The target was General stress protein 26 from Nocardia tenerifensis.

Target sequence: MTGVTELGDIAPSFVDLAHSIVWCTVSTTDAAGRPRSRILHPIWQWDGQELTGWILTGKTPPKVAQLAHSPYVAANYWAPTHDTCLAECTAEWVDDLATKTEQWERFRDTPPPLGYDPGGIGIPEWTGPESPSVSLLRLRPWRLRVLPGKDFLEGRPATSWRAT

Starting nanobody, numbered sequentially along the chain: QVQLVESGGGLVQAGGSLRLSCAASGRKFSRYTMAWFRQAPGKEREFVAAVYSSGITNYADSVKGRFTISRDNAKNTVFLQMNSLKPEDTAVYYCAAMLFGTNIRFSDKWNYWGQGTQVTVSS

Co-folded model of the target and the binder:
């Protein structure tokens, strides 16, 4: 494992791999300390200082309860090429309409397969970012790991970063 | 989805200054990371400067301290102020845009490009 001290030394590579893989397993923890997981579709943004992950999703009762119990989640990506990357994050529901609108439009305006039209996926209630059933999670990483499949196959170590 | 048009190029003497503008047409300019690249004859397109959606900037070492990138989100415009110009700065300058701020220094990571504007610096 090759640790880097600056987020900017790893965040661009993380975004490239995560966006090429698209779908990840997101792990949460229930009140009994058991891991829970599901497949979700984050879009990540590196702004030169902060790395943020965004997920449009519904607030189902289990998801709400688990995130209220522990805000810590892991987003783990794997591809058949053996490309992997991992973001260990805090997750936060974002309720303000301006941010929800920005991210709704970012998902819609991003080309497939990374982007999709949230209003066009067959959920009748999802008519726009103002719809009450549309919720937004913000992921803020405290640890990152990146391992291109080429490096894995050649026995080279992953790159990692953690917040201090 | 966004169209980019550069302007402000021209002929200038060494030591002089130019200000390039890039007008973006399309909605949501404020969401894009914007950059300038340049290409001299016989060379590959190279990174000059970028400004993230956050306003944070990044510069190639060869232009640091001489060039300033800025953006005006109300006017959908990005600028490159070029001071202390050298003959080595002679190139076609391209405006570029991307959504996610990934590997900004690699030209193949950018989604949208302008047509370019010529800058010629004579000694």
């Amino acid at each position: 494992m090759t640790g880097v001290t600056e987020l900017g030394d790893i965040a661009p590579s993380f975004v490239d791999l995560a966006h090429s893989i698209v779908w990840c397993t997101v792990s949460t923890t229930d009140a009994a300390g058991r891991p829970r997981s599901r497949i979700l579709h984050p879009i990540w943004q590196w702004d030169g200082q902060e790395l943020t992950g965004w997920i449009l999703t519904g607030k189902t009762p289990p998801k709400v309860a688990q995130l209220a119990h522990s805000p810590y989640v892991a987003a783990n990506y794997w591809a058949p090429t053996h490309d992997t990357c991992l973001a260990e994050c805090t997750a936060e529901w974002v309720d303000d309409l301006a941010t929800k609108t920005e991210q709704w439009e970012r998902f819609r305006d991003t080309p497939p397969p990374l982007g999709y039209d949230p209003g066009g996926i067959g959920i009748p209630e999802w008519t726009g970012p103002e719809s009450p059933s549309v919720s937004l999670l913000r992921l803020r990483p405290w640890r990152l790991r990146v391992l291109p499949g080429k490096d894995f196959l050649e026995g080279r170590p992953a790159t990692s970063w953690r917040a201090t | 989805q966004v169209q980019l048009v550069e302007s402000g190029g021209g002929l200038v003497q060494a030591g002089g200054s130019l200000r390039l503008s890039c007008a973006a047409s399309g909605r949501k300019f404020s969401r894009y990371t914007m950059a300038w690249f340049r290409q001299a004859p016989g060379k590959e397109r190279e990174f000059v400067a970028a400004v993230y959606s956050s306003g944070i900037t990044n510069y190639a070492d060869s232009v640091k301290g001489r060039f300033t990138i800025s953006r005006d989100n109300a006017k959908n415009t990005v600028f490159l102020q070029m001071n202390s110009l050298k003959p080595e700065d002679t190139a076609v300058y391209y405006c570029a845009a991307m959504l996610f701020g990934t590997n900004i220094r690699f030209s193949d990571k950018w989604n949208y490009w302008g047509q370019g504007t010529q800058v010629t610096v004579s000694s």

All structures and effects described here were computed, and none was confirmed by experiment.

Introduced into the starting nanobody, Thr33→Arg and Lys109→Asn produced a large loss in predicted binding. Binder Thr33, in CDR1, had made no stable contact, whereas Lys109, in CDR3, had formed a salt bridge with target Asp16. The variant could not be placed reliably, so its contacts were unknown. A neutral asparagine cannot preserve that charge pair, and a long arginine may have crowded the interface, but the two effects were not separable. The starting design remained the current lead.

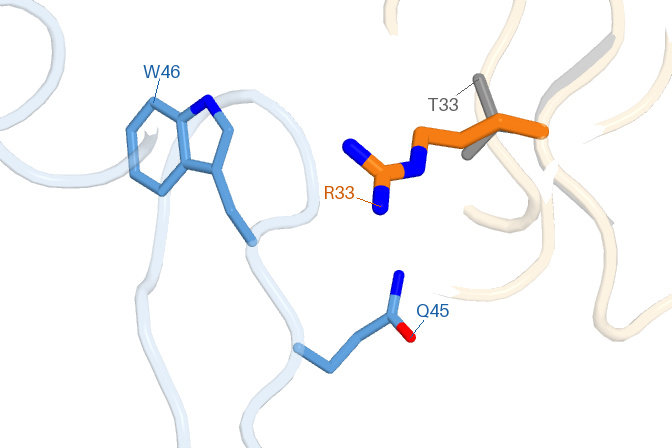
Thr33→Arg near target Gln45 and Trp46, with the variant laid onto the earlier design's pose, the old side chain in gray, the new in orange and target residues in blue. Throughout, dashed lines are the polar contacts of just the one model drawn; the text counts only contacts that most of the models share.

The design carrying Arg31→Leu and Leu99→Glu showed little predicted gain or loss and was not retained. In CDR1, Leu31 gave up the arginine's salt bridge to target Glu105, stayed against target Glu102 and made a backbone hydrogen bond to target Gln45. In CDR3, Glu99 replaced a backbone hydrogen bond to target Arg106 with a salt bridge. The charge pair gained may have offset the one lost.

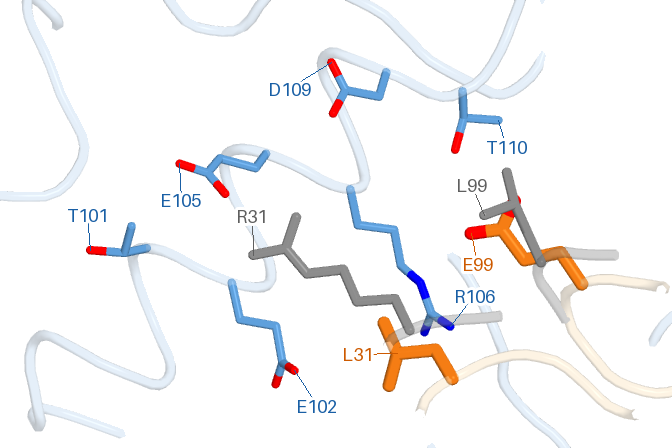
Arg31→Leu and Leu99→Glu with target Glu102, Glu105, Arg106 and Asp109.

With Ser53→Asp and Ser54→Pro in CDR2, the binder was predicted to engage the target far less strongly than the current lead did. Binder Ser53 had only grazed target Gln45, but Ser54 had rested on target Asp47 and hydrogen-bonded to its backbone. No dependable pose emerged. Proline cannot donate a hydrogen bond, and the new aspartate may have been repelled by target Asp47.

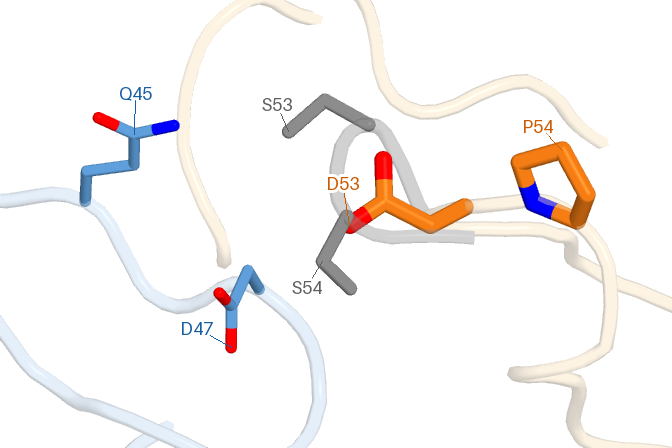
Ser53→Asp and Ser54→Pro with target Gln45 and Asp47.

Applied to the current lead, Ile56→Val and Asn103→Tyr lowered predicted binding. Val56 preserved the CDR2 packing against target Gly48 and Gln49. In CDR3, Tyr103 covered target Pro12, Ser13 and Asp16, exchanging the asparagine's hydrogen bond to Asp16 for one to the Ser13 backbone. Although some contacts appeared elsewhere, binder Lys109 lost its salt bridge, and binder Leu99 and Phe100 lost their contacts with target Arg106. The bulky ring may have displaced the loop.

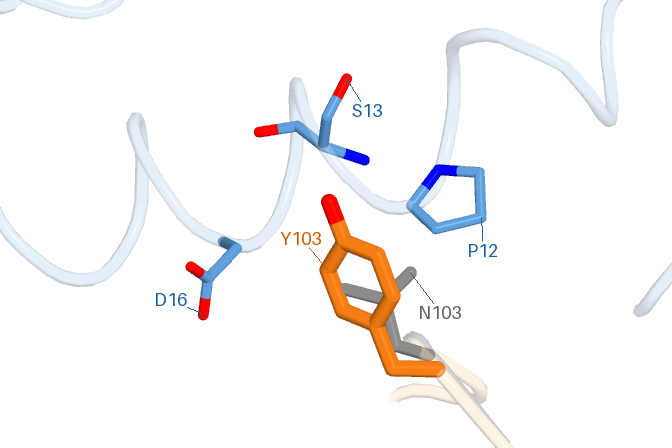
Asn103→Tyr with target Pro12, Ser13 and Asp16.

The Phe100→Leu and Asn103→Glu design was predicted to bind worse and was dropped. Binder Phe100 had nestled among target His19, Ile43, Arg106, Thr110 and Leu114, its backbone hydrogen-bonded to that of target Trp46. The variant's placement was uncertain, but leucine would probably fill this pocket less completely. Glutamate at binder position 103 also put a negative charge where asparagine had bonded to the acidic target Asp16.

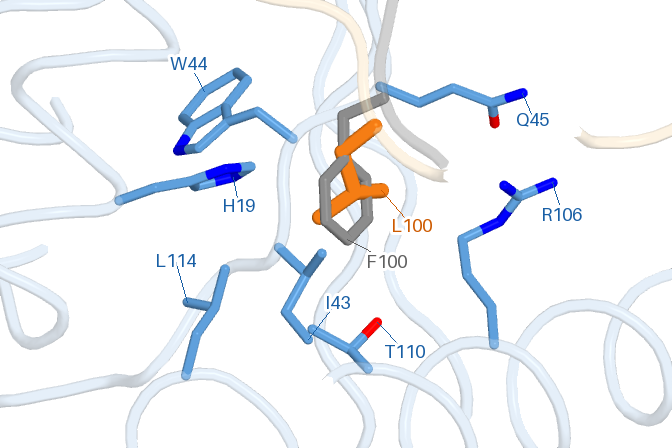
Phe100→Leu among target His19, Ile43, Arg106, Thr110 and Leu114.

The binder bearing Arg31→Leu and Leu99→Ile was computed to engage the target less strongly than the current lead did, and it had no reliable pose. It differed from the earlier Leu31 design only at position 99, so glutamate was preferred to isoleucine in that background. Plausibly, isoleucine offered target Arg106 no opposite charge to make up for the missing salt bridge to target Glu105.

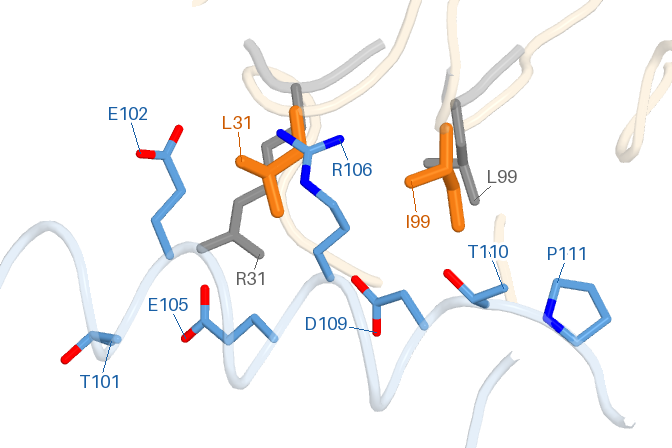
Arg31→Leu and Leu99→Ile with target Glu102, Glu105, Arg106 and Thr110.

Together, Thr33→Gly and Ser54→Asp produced a steep fall in predicted binding, leaving the starting design as the current lead. The new contacts could not be established. Aspartate introduced a like charge where binder Ser54 had bonded to target Asp47, which suggested repulsion. Binder Thr33 had no lasting contact to lose, although glycine there could have loosened CDR1.

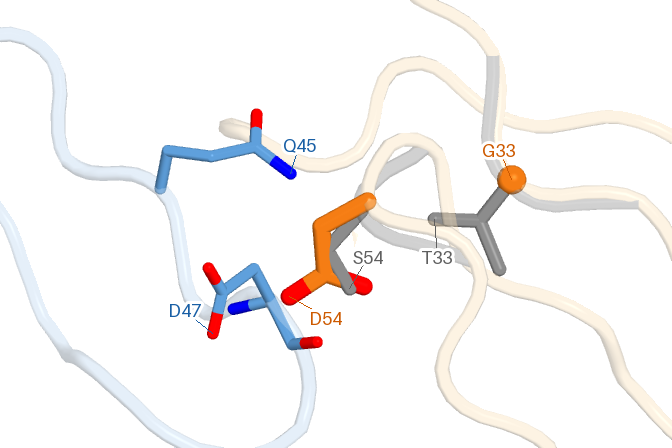
Ser54→Asp and Thr33→Gly with target Gln45 and Asp47, the variant laid onto the earlier design's pose.

The Asn103→Leu and Asn111→His design was predicted to bind better and became the current lead. Binder Leu103 surrendered the hydrogen bond to target Asp16 but lay against both that residue and target Pro12, whose nonpolar ring suits an aliphatic partner. Binder Thr102 gained a hydrogen bond to the Asp16 backbone, while binder Leu99 lost its bond to target Arg106. Position 111 in CDR3 made no persistent contact before or after, so leucine was the likelier contributor, though it was not tested alone.

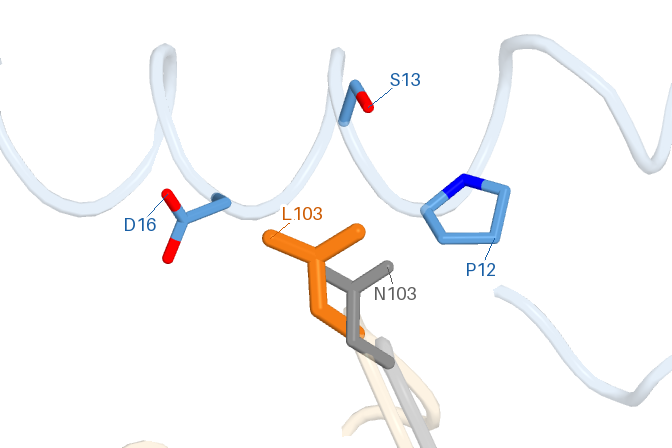
Asn103→Leu with target Pro12, Ser13 and Asp16.

With Asn58→Lys and Thr102→Ser, the binder was predicted to engage the target more strongly than the current lead did, and both substitutions were carried forward. Position 58 in CDR2 had no steady partner in either form. Binder Thr102 had leaned on target Val15 and bonded to the backbones of target Pro12 and Asp16, whereas serine merely brushed them. These local contacts did not explain the gain. Elsewhere, binder Arg31 acquired a salt bridge to target Asp109 and binder Leu103 reached target Ser13, so the benefit may have been indirect.

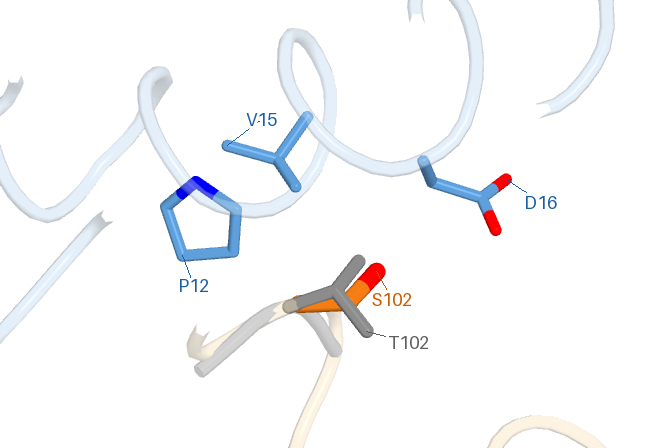
Thr102→Ser with target Pro12, Val15 and Asp16.

Introduced into the current lead, Arg31→His and Ser102→Phe caused a large loss in computed binding. Binder Arg31 had formed salt bridges with target Glu102, Glu105 and Asp109, an acidic patch that a shorter, mostly neutral histidine would serve poorly. Phenylalanine may also have been too large beside target Val15 and Asp16. Without a trustworthy pose, neither explanation could be checked.

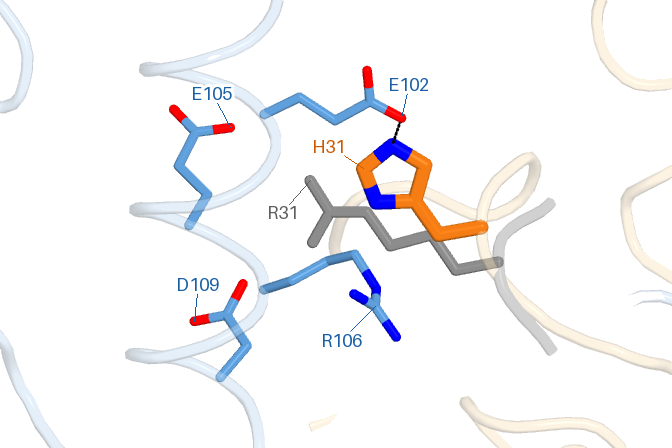
Arg31→His with target Glu102, Glu105, Arg106 and Asp109.

The Tyr52→Phe and Ser102→His design was predicted to bind far worse and was discarded. In CDR2, Phe52 still lay along target Trp46, Asp47 and Gly48 but lacked the tyrosine's hydrogen bond to Trp46. Binder His102 pressed against target Pro12, Val15 and Asp16, while binder Arg31, Leu103 and Lys109 lost interactions with target Asp109, Ser13 and Asp16, respectively. The missing hydroxyl, the added bulk in CDR3, or both could have been responsible.

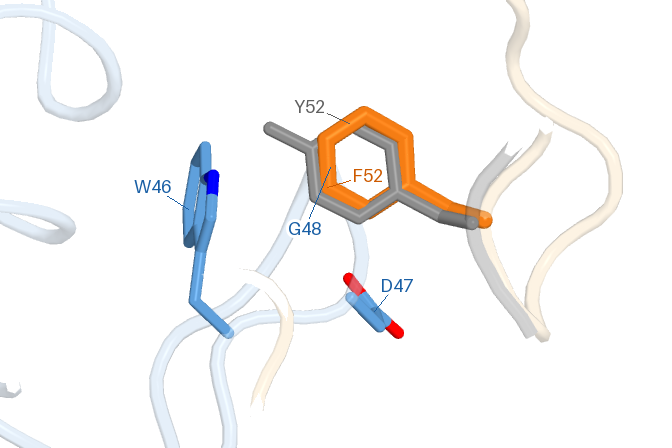
Tyr52→Phe with target Trp46, Asp47 and Gly48.

The binder carrying Ser53→Thr and Ile56→Val was modelled as engaging the target more strongly than the current lead, which it replaced. Like their predecessors, Thr53 only skimmed target Asp47 and Val56 sat against target Gly48 and Gln49. Between them, however, binder Ser54 gained a backbone-to-backbone hydrogen bond with Asp47 and packing against Gln49, although binder Arg31 lost its bridge to target Asp109. CDR2 may have settled more closely onto the target loop. The result also suggested that Tyr103, rather than Val56, had caused the loss when those two were paired.

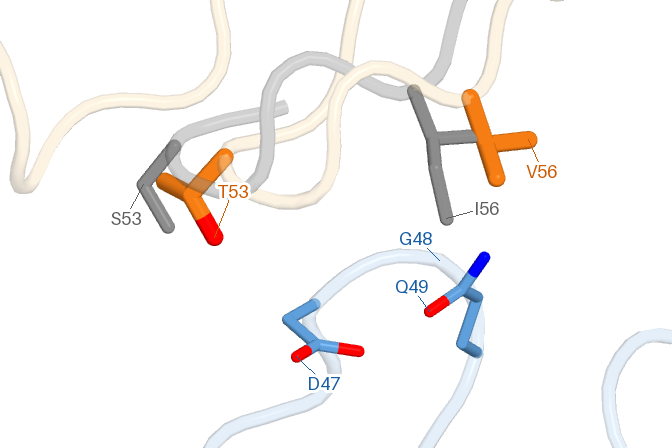
Ile56→Val and Ser53→Thr with target Asp47, Gly48 and Gln49.

Made in the current lead, Tyr52→Ile and Phe100→Asp sharply reduced predicted binding, and the complex could not be modelled with confidence. Isoleucine lacked the ring and hydroxyl that binder Tyr52 had presented to target Trp46. Aspartate replaced the ring beside target Ile43 and Leu114 with a small charged group that would be costly to bury. Either substitution might have sufficed.

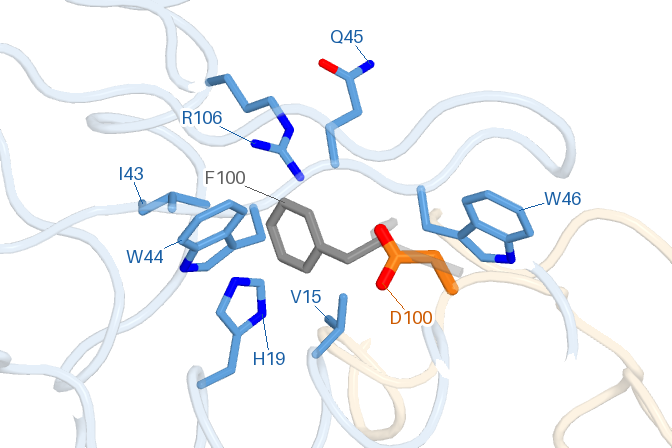
Phe100→Asp with target His19, Ile43, Trp46 and Arg106.

The design with Ser102→Pro and Arg105→Glu, both in CDR3, was expected to bind far worse and was set aside. In the current lead, Ser102 hydrogen-bonded to target Asp16; proline only rested against target Val15 and Asp16, and binder Leu103 lost touch with target Ser13. Proline may have both removed a useful donor and constrained the loop. Binder position 105 made no stable contact in either form, but its charge reversal could have been unfavorable near an acidic surface.

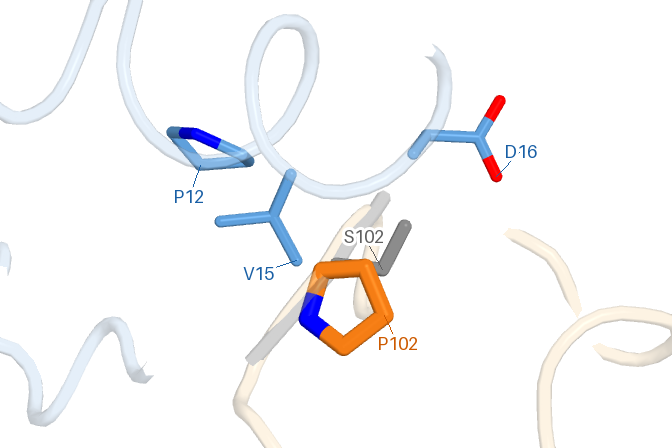
Ser102→Pro with target Pro12, Val15 and Asp16.

With Tyr52→Phe and Ser54→Arg, the binder was predicted to engage the target less strongly than the current lead did. Binder Phe52 again kept its packing but lost the hydrogen bond to target Trp46. Binder Arg54 formed salt bridges with target Asp47 and Glu50, at the expense of the serine's hydrogen bonds to the Asp47 backbone and its contact with target Gln49. The new charge pairs apparently did not repay these losses.

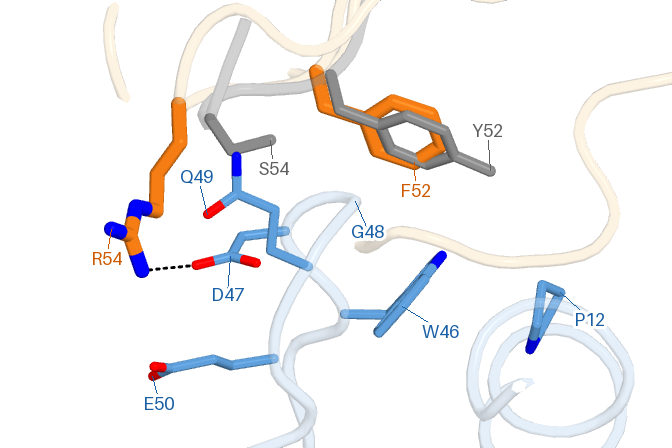
Ser54→Arg and Tyr52→Phe with target Trp46, Asp47, Gln49 and Glu50.

The best design overall combined Ser53→Thr, Ile56→Val, Asn58→Lys, Thr102→Ser, Asn103→Leu and Asn111→His. Its interface was modelled with confidence, and its predicted binding was far better than that of the starting nanobody.

Final sequence: QVQLVESGGGLVQAGGSLRLSCAASGRKFSRYTMAWFRQAPGKEREFVAAVYTSGVTKYADSVKGRFTISRDNAKNTVFLQMNSLKPEDTAVYYCAAMLFGSLIRFSDKWHYWGQGTQVTVSS

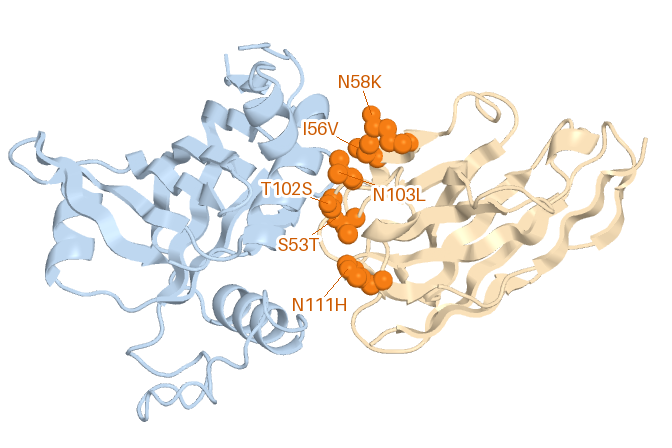
The whole final complex, with the target in pale blue, the binder in pale orange and side chains that differ from the start as orange spheres.

Taken together, the predictions favored aromatic anchors on the binder: Phe100 in the pocket formed by target His19, Ile43, Arg106, Thr110 and Leu114, and Tyr52, with its hydroxyl, against target Trp46. Along the target loop from Asp47 to Gln49, they favored compact CDR2 residues, with Ser54 bonding to the backbone between Thr53 and Val56. At the target helix spanning Pro12 to Asp16, they preferred a small hydrogen-bond donor at binder position 102, leucine at 103 and a positive charge at 109. Binder Lys28 and Arg31 paired with target Glu105, and binder Arg27 with target Asp109, although target Arg106 and Arg108 placed like charges nearby. Binder Arg31 was replaced without predicted cost only alongside Glu99.

The predictions disfavored binders that lost either aromatic ring or the Tyr52 hydroxyl, or that carried proline or a charged residue at 54, proline or an aromatic residue at 102, or tyrosine or glutamate at 103. Designs that replaced Thr33 or added acidic residues near target Asp16 or Asp47 also fared poorly. Because substitutions were made in pairs, these preferences for individual positions remained inferences.